Side-chain swaps in a nanobody designed against RelE

The surface this nanobody covers is a patch of hydrophobic side chains, contributed by helices and neighboring strands and bordered by charged and polar groups. It belongs to RelE, the mRNA-degrading toxin of the bacterial RelBE toxin-antitoxin system.

Target sequence: MSFEIIAIDEFQKELKKLLKKYPSLKEEIFQLGNSLMENPKQGKPIGKDCYKIRLQIKSKGKGKSSGGRIITHVFFSGQTVFLLTIYDKSEKENISEVRINELLKKLKI

Starting nanobody: QLQLVESGGGLVQAGGSMRLSCAASRNYFLYSLGWHRQAPGKQRELVAKISGRDTDYADSVKGRFTISRDNTKNTVYLQMNSLKVEDTAVYYCAAFDFVDGDDYWGQGTQVTVSS

This is the structural model for those sequences.
Amino acid sequence: MSFEIIAIDEFQKELKKLLKKYPSLKEEIFQLGNSLMENPKQGKPIGKDCYKIRLQIKSKGKGKSSGGRIITHVFFSGQTVFLLTIYDKSEKENISEVRINELLKKLKI
Amino acid sequence: QLQLVESGGGLVQAGGSMRLSCAASRNYFLYSLGWHRQAPGKQRELVAKISGRDTDYADSVKGRFTISRDNTKNTVYLQMNSLKVEDTAVYYCAAFDFVDGDDYWGQGTQVTVSS
Repeated sequence: MSFEIIAIDEFQKELKKLLKKYPSLKEEIFQLGNSLMENPKQGKPIGKDCYKIRLQIKSKGKGKSSGGRIITHVFFSGQTVFLLTIYDKSEKENISEVRINELLKKLKI
Repeated sequence: QLQLVESGGGLVQAGGSMRLSCAASRNYFLYSLGWHRQAPGKQRELVAKISGRDTDYADSVKGRFTISRDNTKNTVYLQMNSLKVEDTAVYYCAAFDFVDGDDYWGQGTQVTVSS
């Protein structure tokens, strides 16, 4: 069973910001998307069919890495994984439940 | 690099139907995909686009054309119904990269609608 991957506007905007710092992240996101198509329930469940996926990402500078986080929502009946947002752990430890609810309201199911 | 290959064009009678396909070389969830067309002597125009679940259509094709995607094949379709002679054009699949701002274009496929 294969799922469709949809990156919502918030994810696109945040990814664009992170790519200035971590250019190699774009390919990591494509690879994750391919994996999610076959295995949609990746990462730590955080309620409301949302998951937090950890990424190790490397900065342009030598020897540095950072923890990236992706929040997903799995819409099982529509076989879709929504990529809700992405952030650098160094900037934000967790995303609030309020923010997740806001993002979920923007989905066009 | 994203590559796009159109197929499905050809000759069709007015009032008929045709489905165009655009195969992408990889998943395209970071792109907006769409169909453009260029009739002889005219400028290229947007026909339909799809981004996530959002679709948008040129007024001249609303109600007759449907853009869709197959989540298993990296493929976008244009179903064209109630075809008119004025729909005759080269149809191009295009992708717009949200992140890098690059455009990718297929080579085009000819659609000819005969009266």

Residues are numbered sequentially along each chain, not by an antibody scheme. The binder's CDR1 loop lies over target Phe30 and its neighbors, CDR2 reaches target Ile6, Thr80 and Lys108, and CDR3 meets the helical stretch from target Gln12 to Lys26. All structures and changes in binding described here are computed predictions, not laboratory observations. Each mutant is compared with the parent, the best design up to that point.

1. L30A is predicted to bind far worse than the starting design. Binder Leu30 rests against target Leu15 and Phe30, and with alanine in its place the model cannot position the nanobody reliably. A methyl group probably leaves too much of this hydrophobic site unfilled.

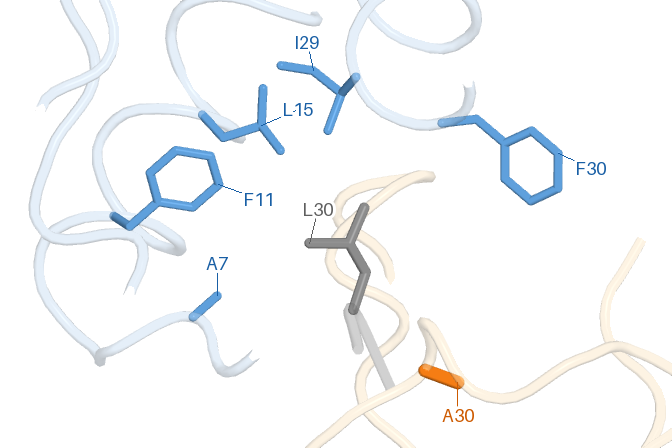
The L30A swap, with the old side chain in gray, the new one in orange, and target residues including Leu15 and Phe30 in blue. Throughout, dashed lines are the polar contacts of just the one model drawn; the description keeps to bonds found in a majority of the models.

2. F98T leaves predicted binding about the same. Binder Phe98, in CDR3, lies against target Gln12. Threonine hydrogen-bonds to that residue instead, and binder Val99 also comes into contact with it. The new interactions may simply offset the loss of the ring, and the parent is kept.

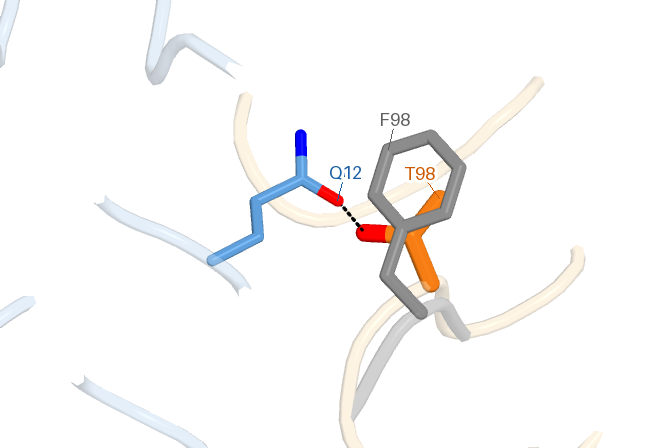
F98T beside target Gln12.

3. F98L is a better predicted binder. Leucine touches target Gln12 just as phenylalanine does, so the contacts alone do not explain the gain. A medium-sized aliphatic chain may fit here more comfortably than a rigid ring or a short threonine. This mutant becomes the parent.

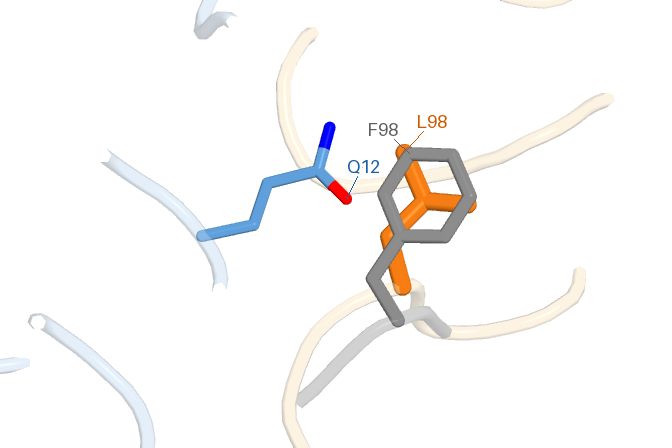
F98L beside target Gln12.

4. R26M is computed to be unfavorable. In CDR1, binder Arg26 both leans on target Phe30 and forms a salt bridge with target Glu27. Methionine preserves the nonpolar contact but has no charge to offer the glutamate, which likely accounts for the loss.

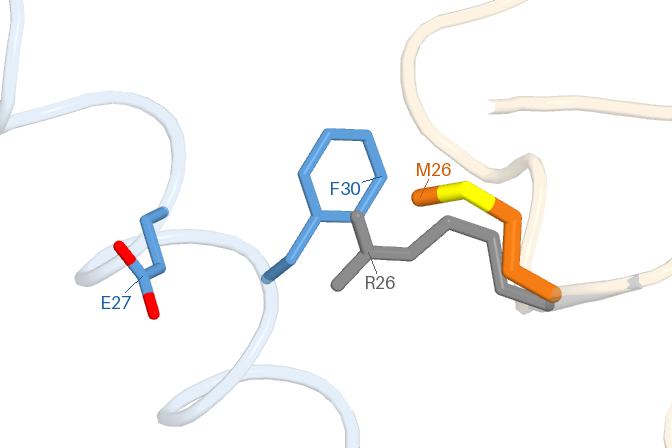
R26M with target Glu27 and Phe30.

5. D54E makes little difference to predicted binding. Either acid at this CDR2 position pairs with target Lys108, whose flexible side chain can presumably accommodate both lengths. The parent's hydrogen bond from binder Arg53 to the backbone of that lysine disappears at no evident cost. The swap is not carried forward.

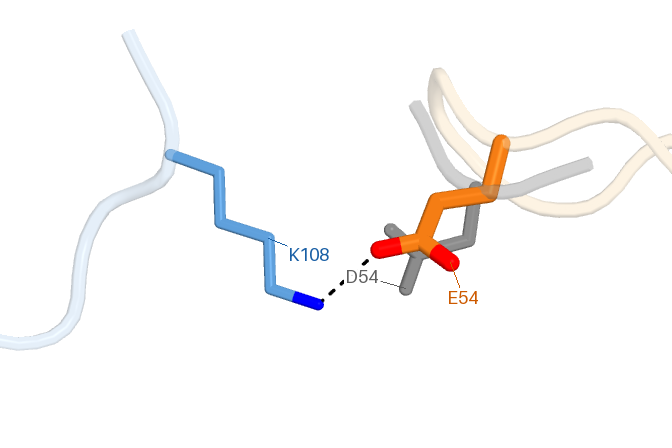
D54E next to target Lys108.

6. N27F is far less likely to bind, by the model. Binder Asn27 hydrogen-bonds to target Asn34, whereas phenylalanine settles against target Met37. Contacts shift across CDR1: binder Tyr28 now touches target Lys26 and Phe30, binder Phe29 exchanges target Phe30 for Ala7, and binder Leu30 loses target Leu15 and Phe30. The bulky ring appears to push the loop out of its original fit.

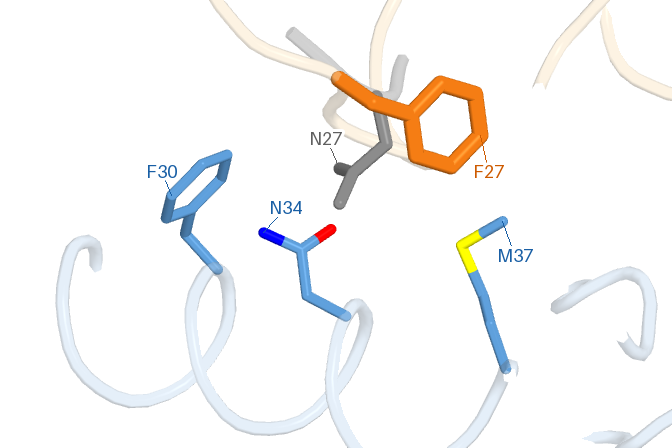
N27F among target Phe30, Asn34 and Met37.

7. N27D is a poorer predicted binder. Aspartate touches target Phe30 but loses the hydrogen bond to target Asn34, and binder Arg53 again lets go of the backbone of target Lys108. Aspartate has nearly the shape of asparagine, so the likely problem is its charge or its lack of an amide hydrogen to donate.

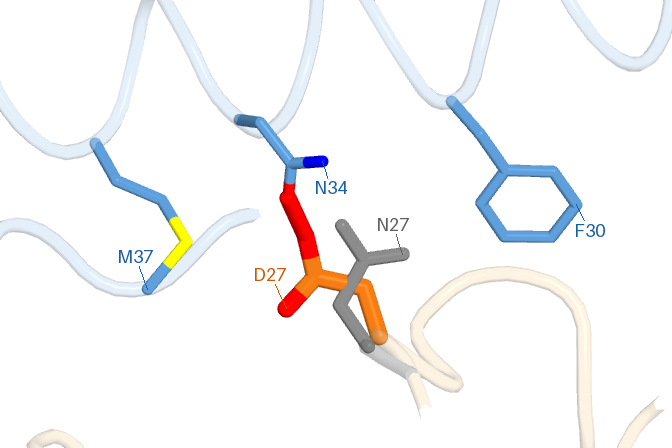
N27D among target Phe30, Asn34 and Met37.

8. D100E is computed to be favorable. Glutamate at this CDR3 position keeps the aspartate's salt bridge with target Lys26 and also reaches target Leu19. Its extra methylene plausibly adds nonpolar contact without disturbing the charge pair. The gain comes despite the loss of the bond between binder Arg53 and the backbone of target Lys108. The parent now carries F98L/D100E.

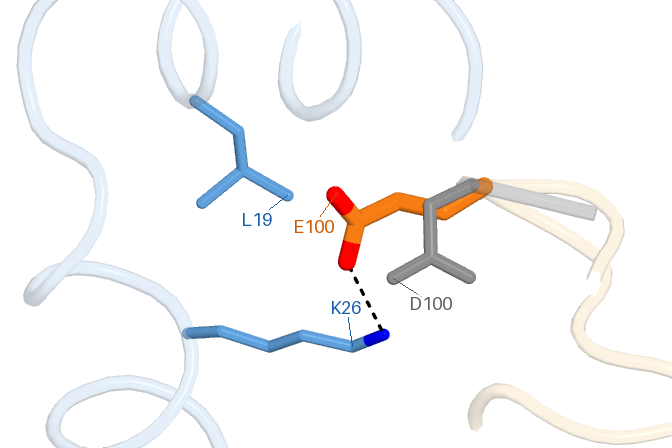
D100E with target Leu19 and Lys26.

9. T55I is predicted to bind about as well as the parent. Neither threonine nor isoleucine at this CDR2 position makes lasting contact with RelE, which is consistent with a neutral result. The parent keeps its threonine.

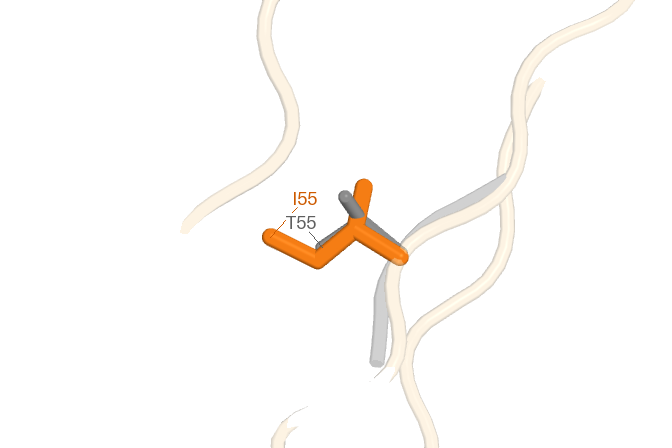
T55I, with no target residue close enough to be drawn.

10. L33M/T55I is predicted to bind better. Neither binder position 33, in CDR1, nor position 55 touches the target consistently before or after, so the contacts offer no explanation. Since T55I alone is neutral, Met33 seems to matter, either by itself or together with Ile55, perhaps by changing how the loops are supported. Both swaps join the parent.

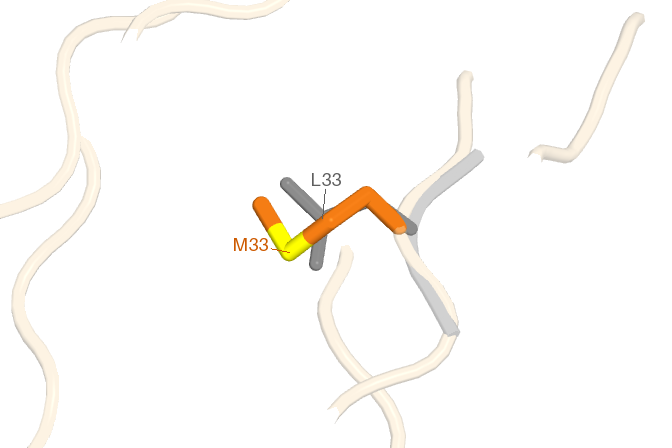
L33M, with no target residue close enough to be drawn.

11. N27P/L30I is a far poorer predicted binder. Proline lies against target Asn34 and Met37, but the hydrogen bonds that binder Asn27 makes to target Asn34 and the Phe30 backbone are gone. Isoleucine keeps only target Phe30, where leucine also reaches Leu15 and Lys26. New framework contacts, from binder Asn71 to target Glu4 and binder Thr72 to target Ser2, suggest that the nanobody shifts. Either swap could be responsible.

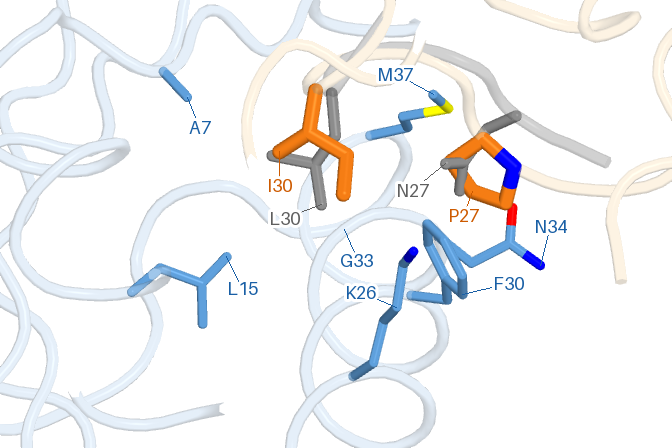
N27P/L30I with target residues including Leu15, Lys26, Phe30, Asn34 and Met37.

12. With R26K, the nanobody is less likely to bind, by the model. Lysine retains the positive charge and the contact with target Phe30, yet the salt bridge to target Glu27 is lost, as it is with methionine. Charge alone is apparently insufficient, and the pairing may depend on arginine's longer reach and broad guanidinium group.

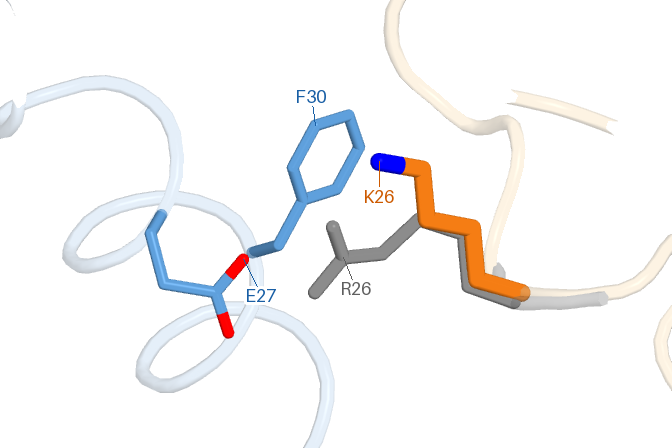
R26K with target Glu27 and Phe30.

13. F29G/L98R is computed to be strongly unfavorable. In the parent, binder Phe29 nestles among target Ile5, Ile29, Phe30, Gly33 and Leu83, while binder Leu98 touches target Gln12. The mutant yields no trustworthy bound structure. Emptying that hydrophobic site is a plausible cause, but its effect cannot be separated from that of the new arginine.

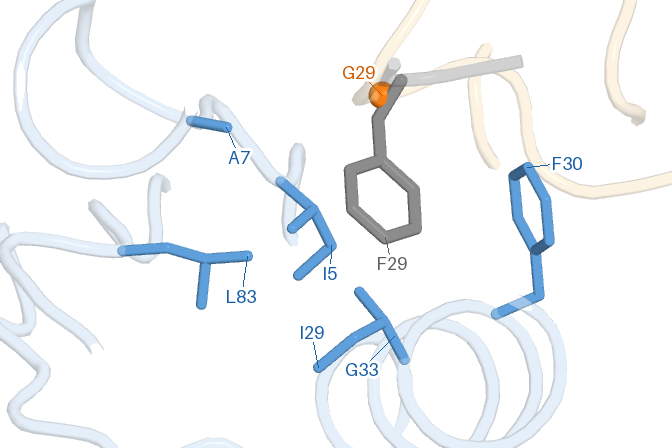
F29G amid target residues including Ile5, Ile29, Phe30, Gly33 and Leu83.

14. D97H/E100D is predicted to bind worse. Histidine still touches target Lys26 but lacks the salt bridge made by binder Asp97, while the shorter acid at position 100 keeps its own bridge and loses target Leu19. Elsewhere, binder Asp102 pairs with target Lys26, and binder Val99 and Asn27 gain contact with target Leu19 and Phe30, respectively. These additions apparently fall short, as binder Phe29 also loses target Leu83 and binder Leu30 loses target Leu15 and Lys26. E100D reverses an earlier gain, but the histidine's share of the loss is unknown.

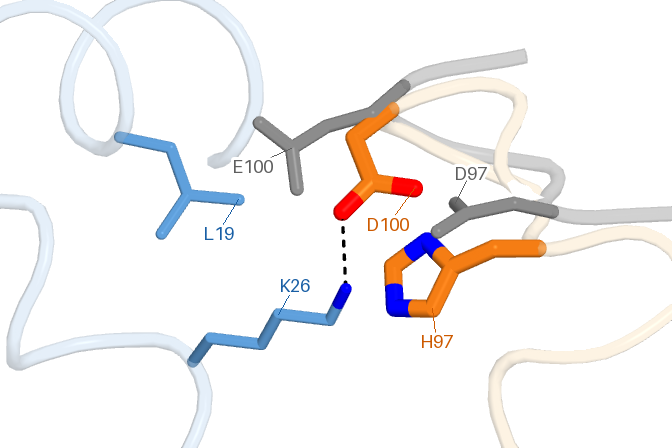
D97H/E100D with target Leu19 and Lys26.

15. Y31R makes the nanobody a much poorer predicted binder. The ring of binder Tyr31, in CDR1, sits against target Phe30, and with arginine the model finds no convincing way to seat the nanobody. Losing the aromatic contact may be to blame, as may placing a positive charge near target Lys26.

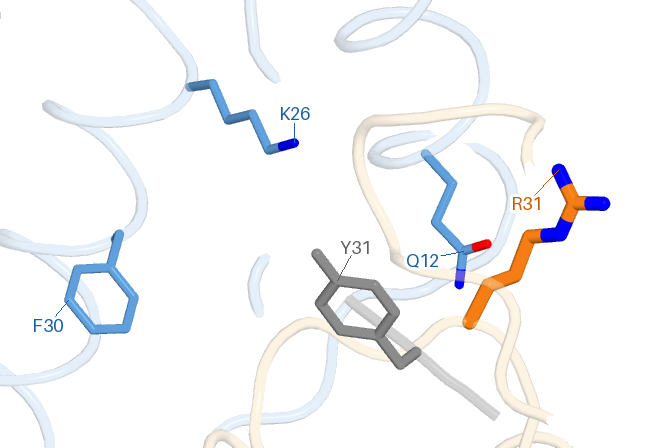
Y31R with target Gln12, Lys26 and Phe30.

16. Y31F is computed to be roughly neutral. Phenylalanine meets target Phe30 just as tyrosine does. Read alongside the arginine mutant, this suggests that the ring matters and the hydroxyl is dispensable. The parent is unchanged.

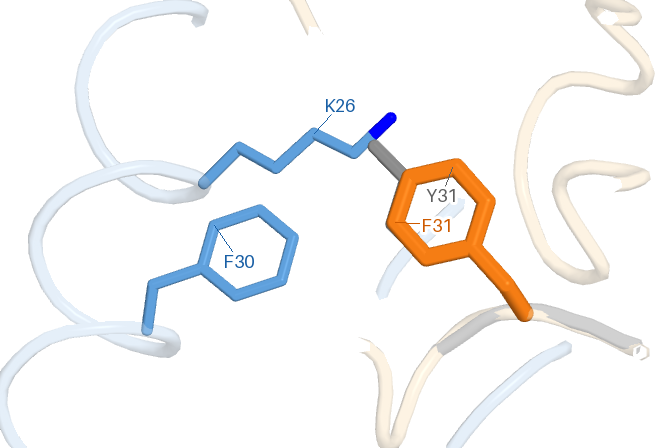
Y31F with target Lys26 and Phe30.

17. By the model, G52W is less likely to bind. Binder Gly52, in CDR2, only grazes target Ile6, whereas tryptophan lies against both Ile6 and Ile8. However, binder Arg53 leaves target Ile6 and approaches the like charge of target Lys108. The salt bridge from binder Asp54 to that lysine breaks, as does the hydrogen bond from binder Asn27 to target Asn34. With binder Asn71 and Thr72 now meeting target Glu4 and Ser2, the large ring seems to gain its contacts by displacing the nanobody.

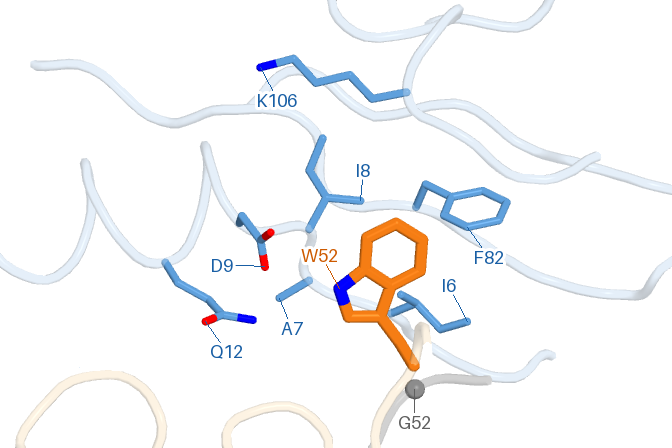
G52W with target residues including Ile6 and Ile8.

18. L30I/D97E is predicted to bind far worse. Isoleucine again holds target Phe30 while losing Leu15 and Lys26. Glutamate at position 97 preserves the salt bridge to target Lys26, but binder Glu100 loses both that lysine and target Leu19, and binder Val99 parts from target Leu15. Both mutants containing L30I fare very poorly, which casts suspicion on isoleucine's branch next to the backbone, although the swap is never tested alone.

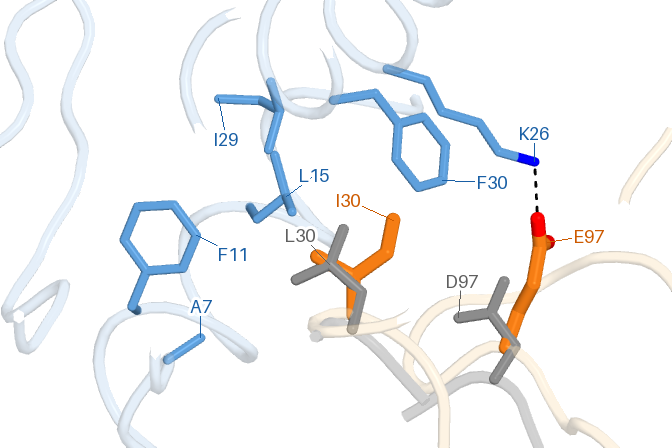
L30I/D97E with target residues including Leu15, Lys26 and Phe30.

The best design overall is mutant 10, which carries L33M/T55I/F98L/D100E. It is predicted to bind far better than the starting nanobody, and its interface is modelled with confidence.

Final sequence: QLQLVESGGGLVQAGGSMRLSCAASRNYFLYSMGWHRQAPGKQRELVAKISGRDIDYADSVKGRFTISRDNTKNTVYLQMNSLKVEDTAVYYCAAFDLVEGDDYWGQGTQVTVSS

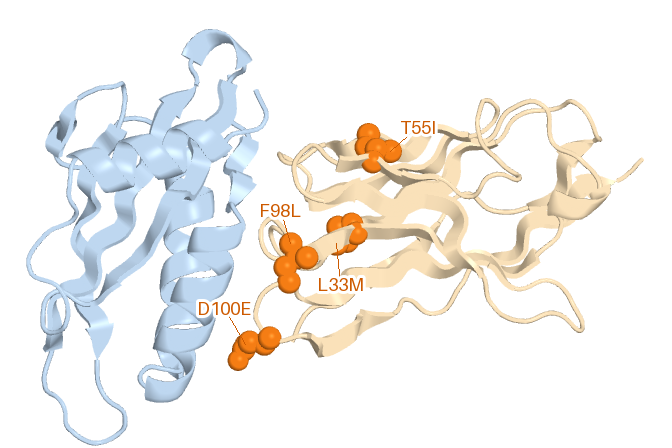
The whole final complex, with the target in pale blue, the binder in pale orange and the side chains of L33M/T55I/F98L/D100E as orange spheres.

On this face of RelE, the predictions favor a close hydrophobic fit around target Phe30, supplied by binder Phe29, a leucine at position 30 and an aromatic ring, tyrosine or phenylalanine, at 31. The polar partners beside this core appear quite specific: binder Arg26 for target Glu27, and binder Asn27 for target Asn34. Even their close relatives, lysine and aspartate, are predicted to bind worse.

In CDR3, the model favors acids facing target Lys26, with aspartate at binder position 97 and a glutamate at 100 long enough to reach target Leu19, along with leucine at 98 against target Gln12. Either acid serves at binder position 54 opposite target Lys108, and binder Met33 with Ile55 is favored without steady target contact. The predictions argue against shrinking the hydrophobic side chains of CDR1, replacing the ring at 31 with a positive charge, or adding bulk at 27 or 52, where new contacts come at the expense of existing ones.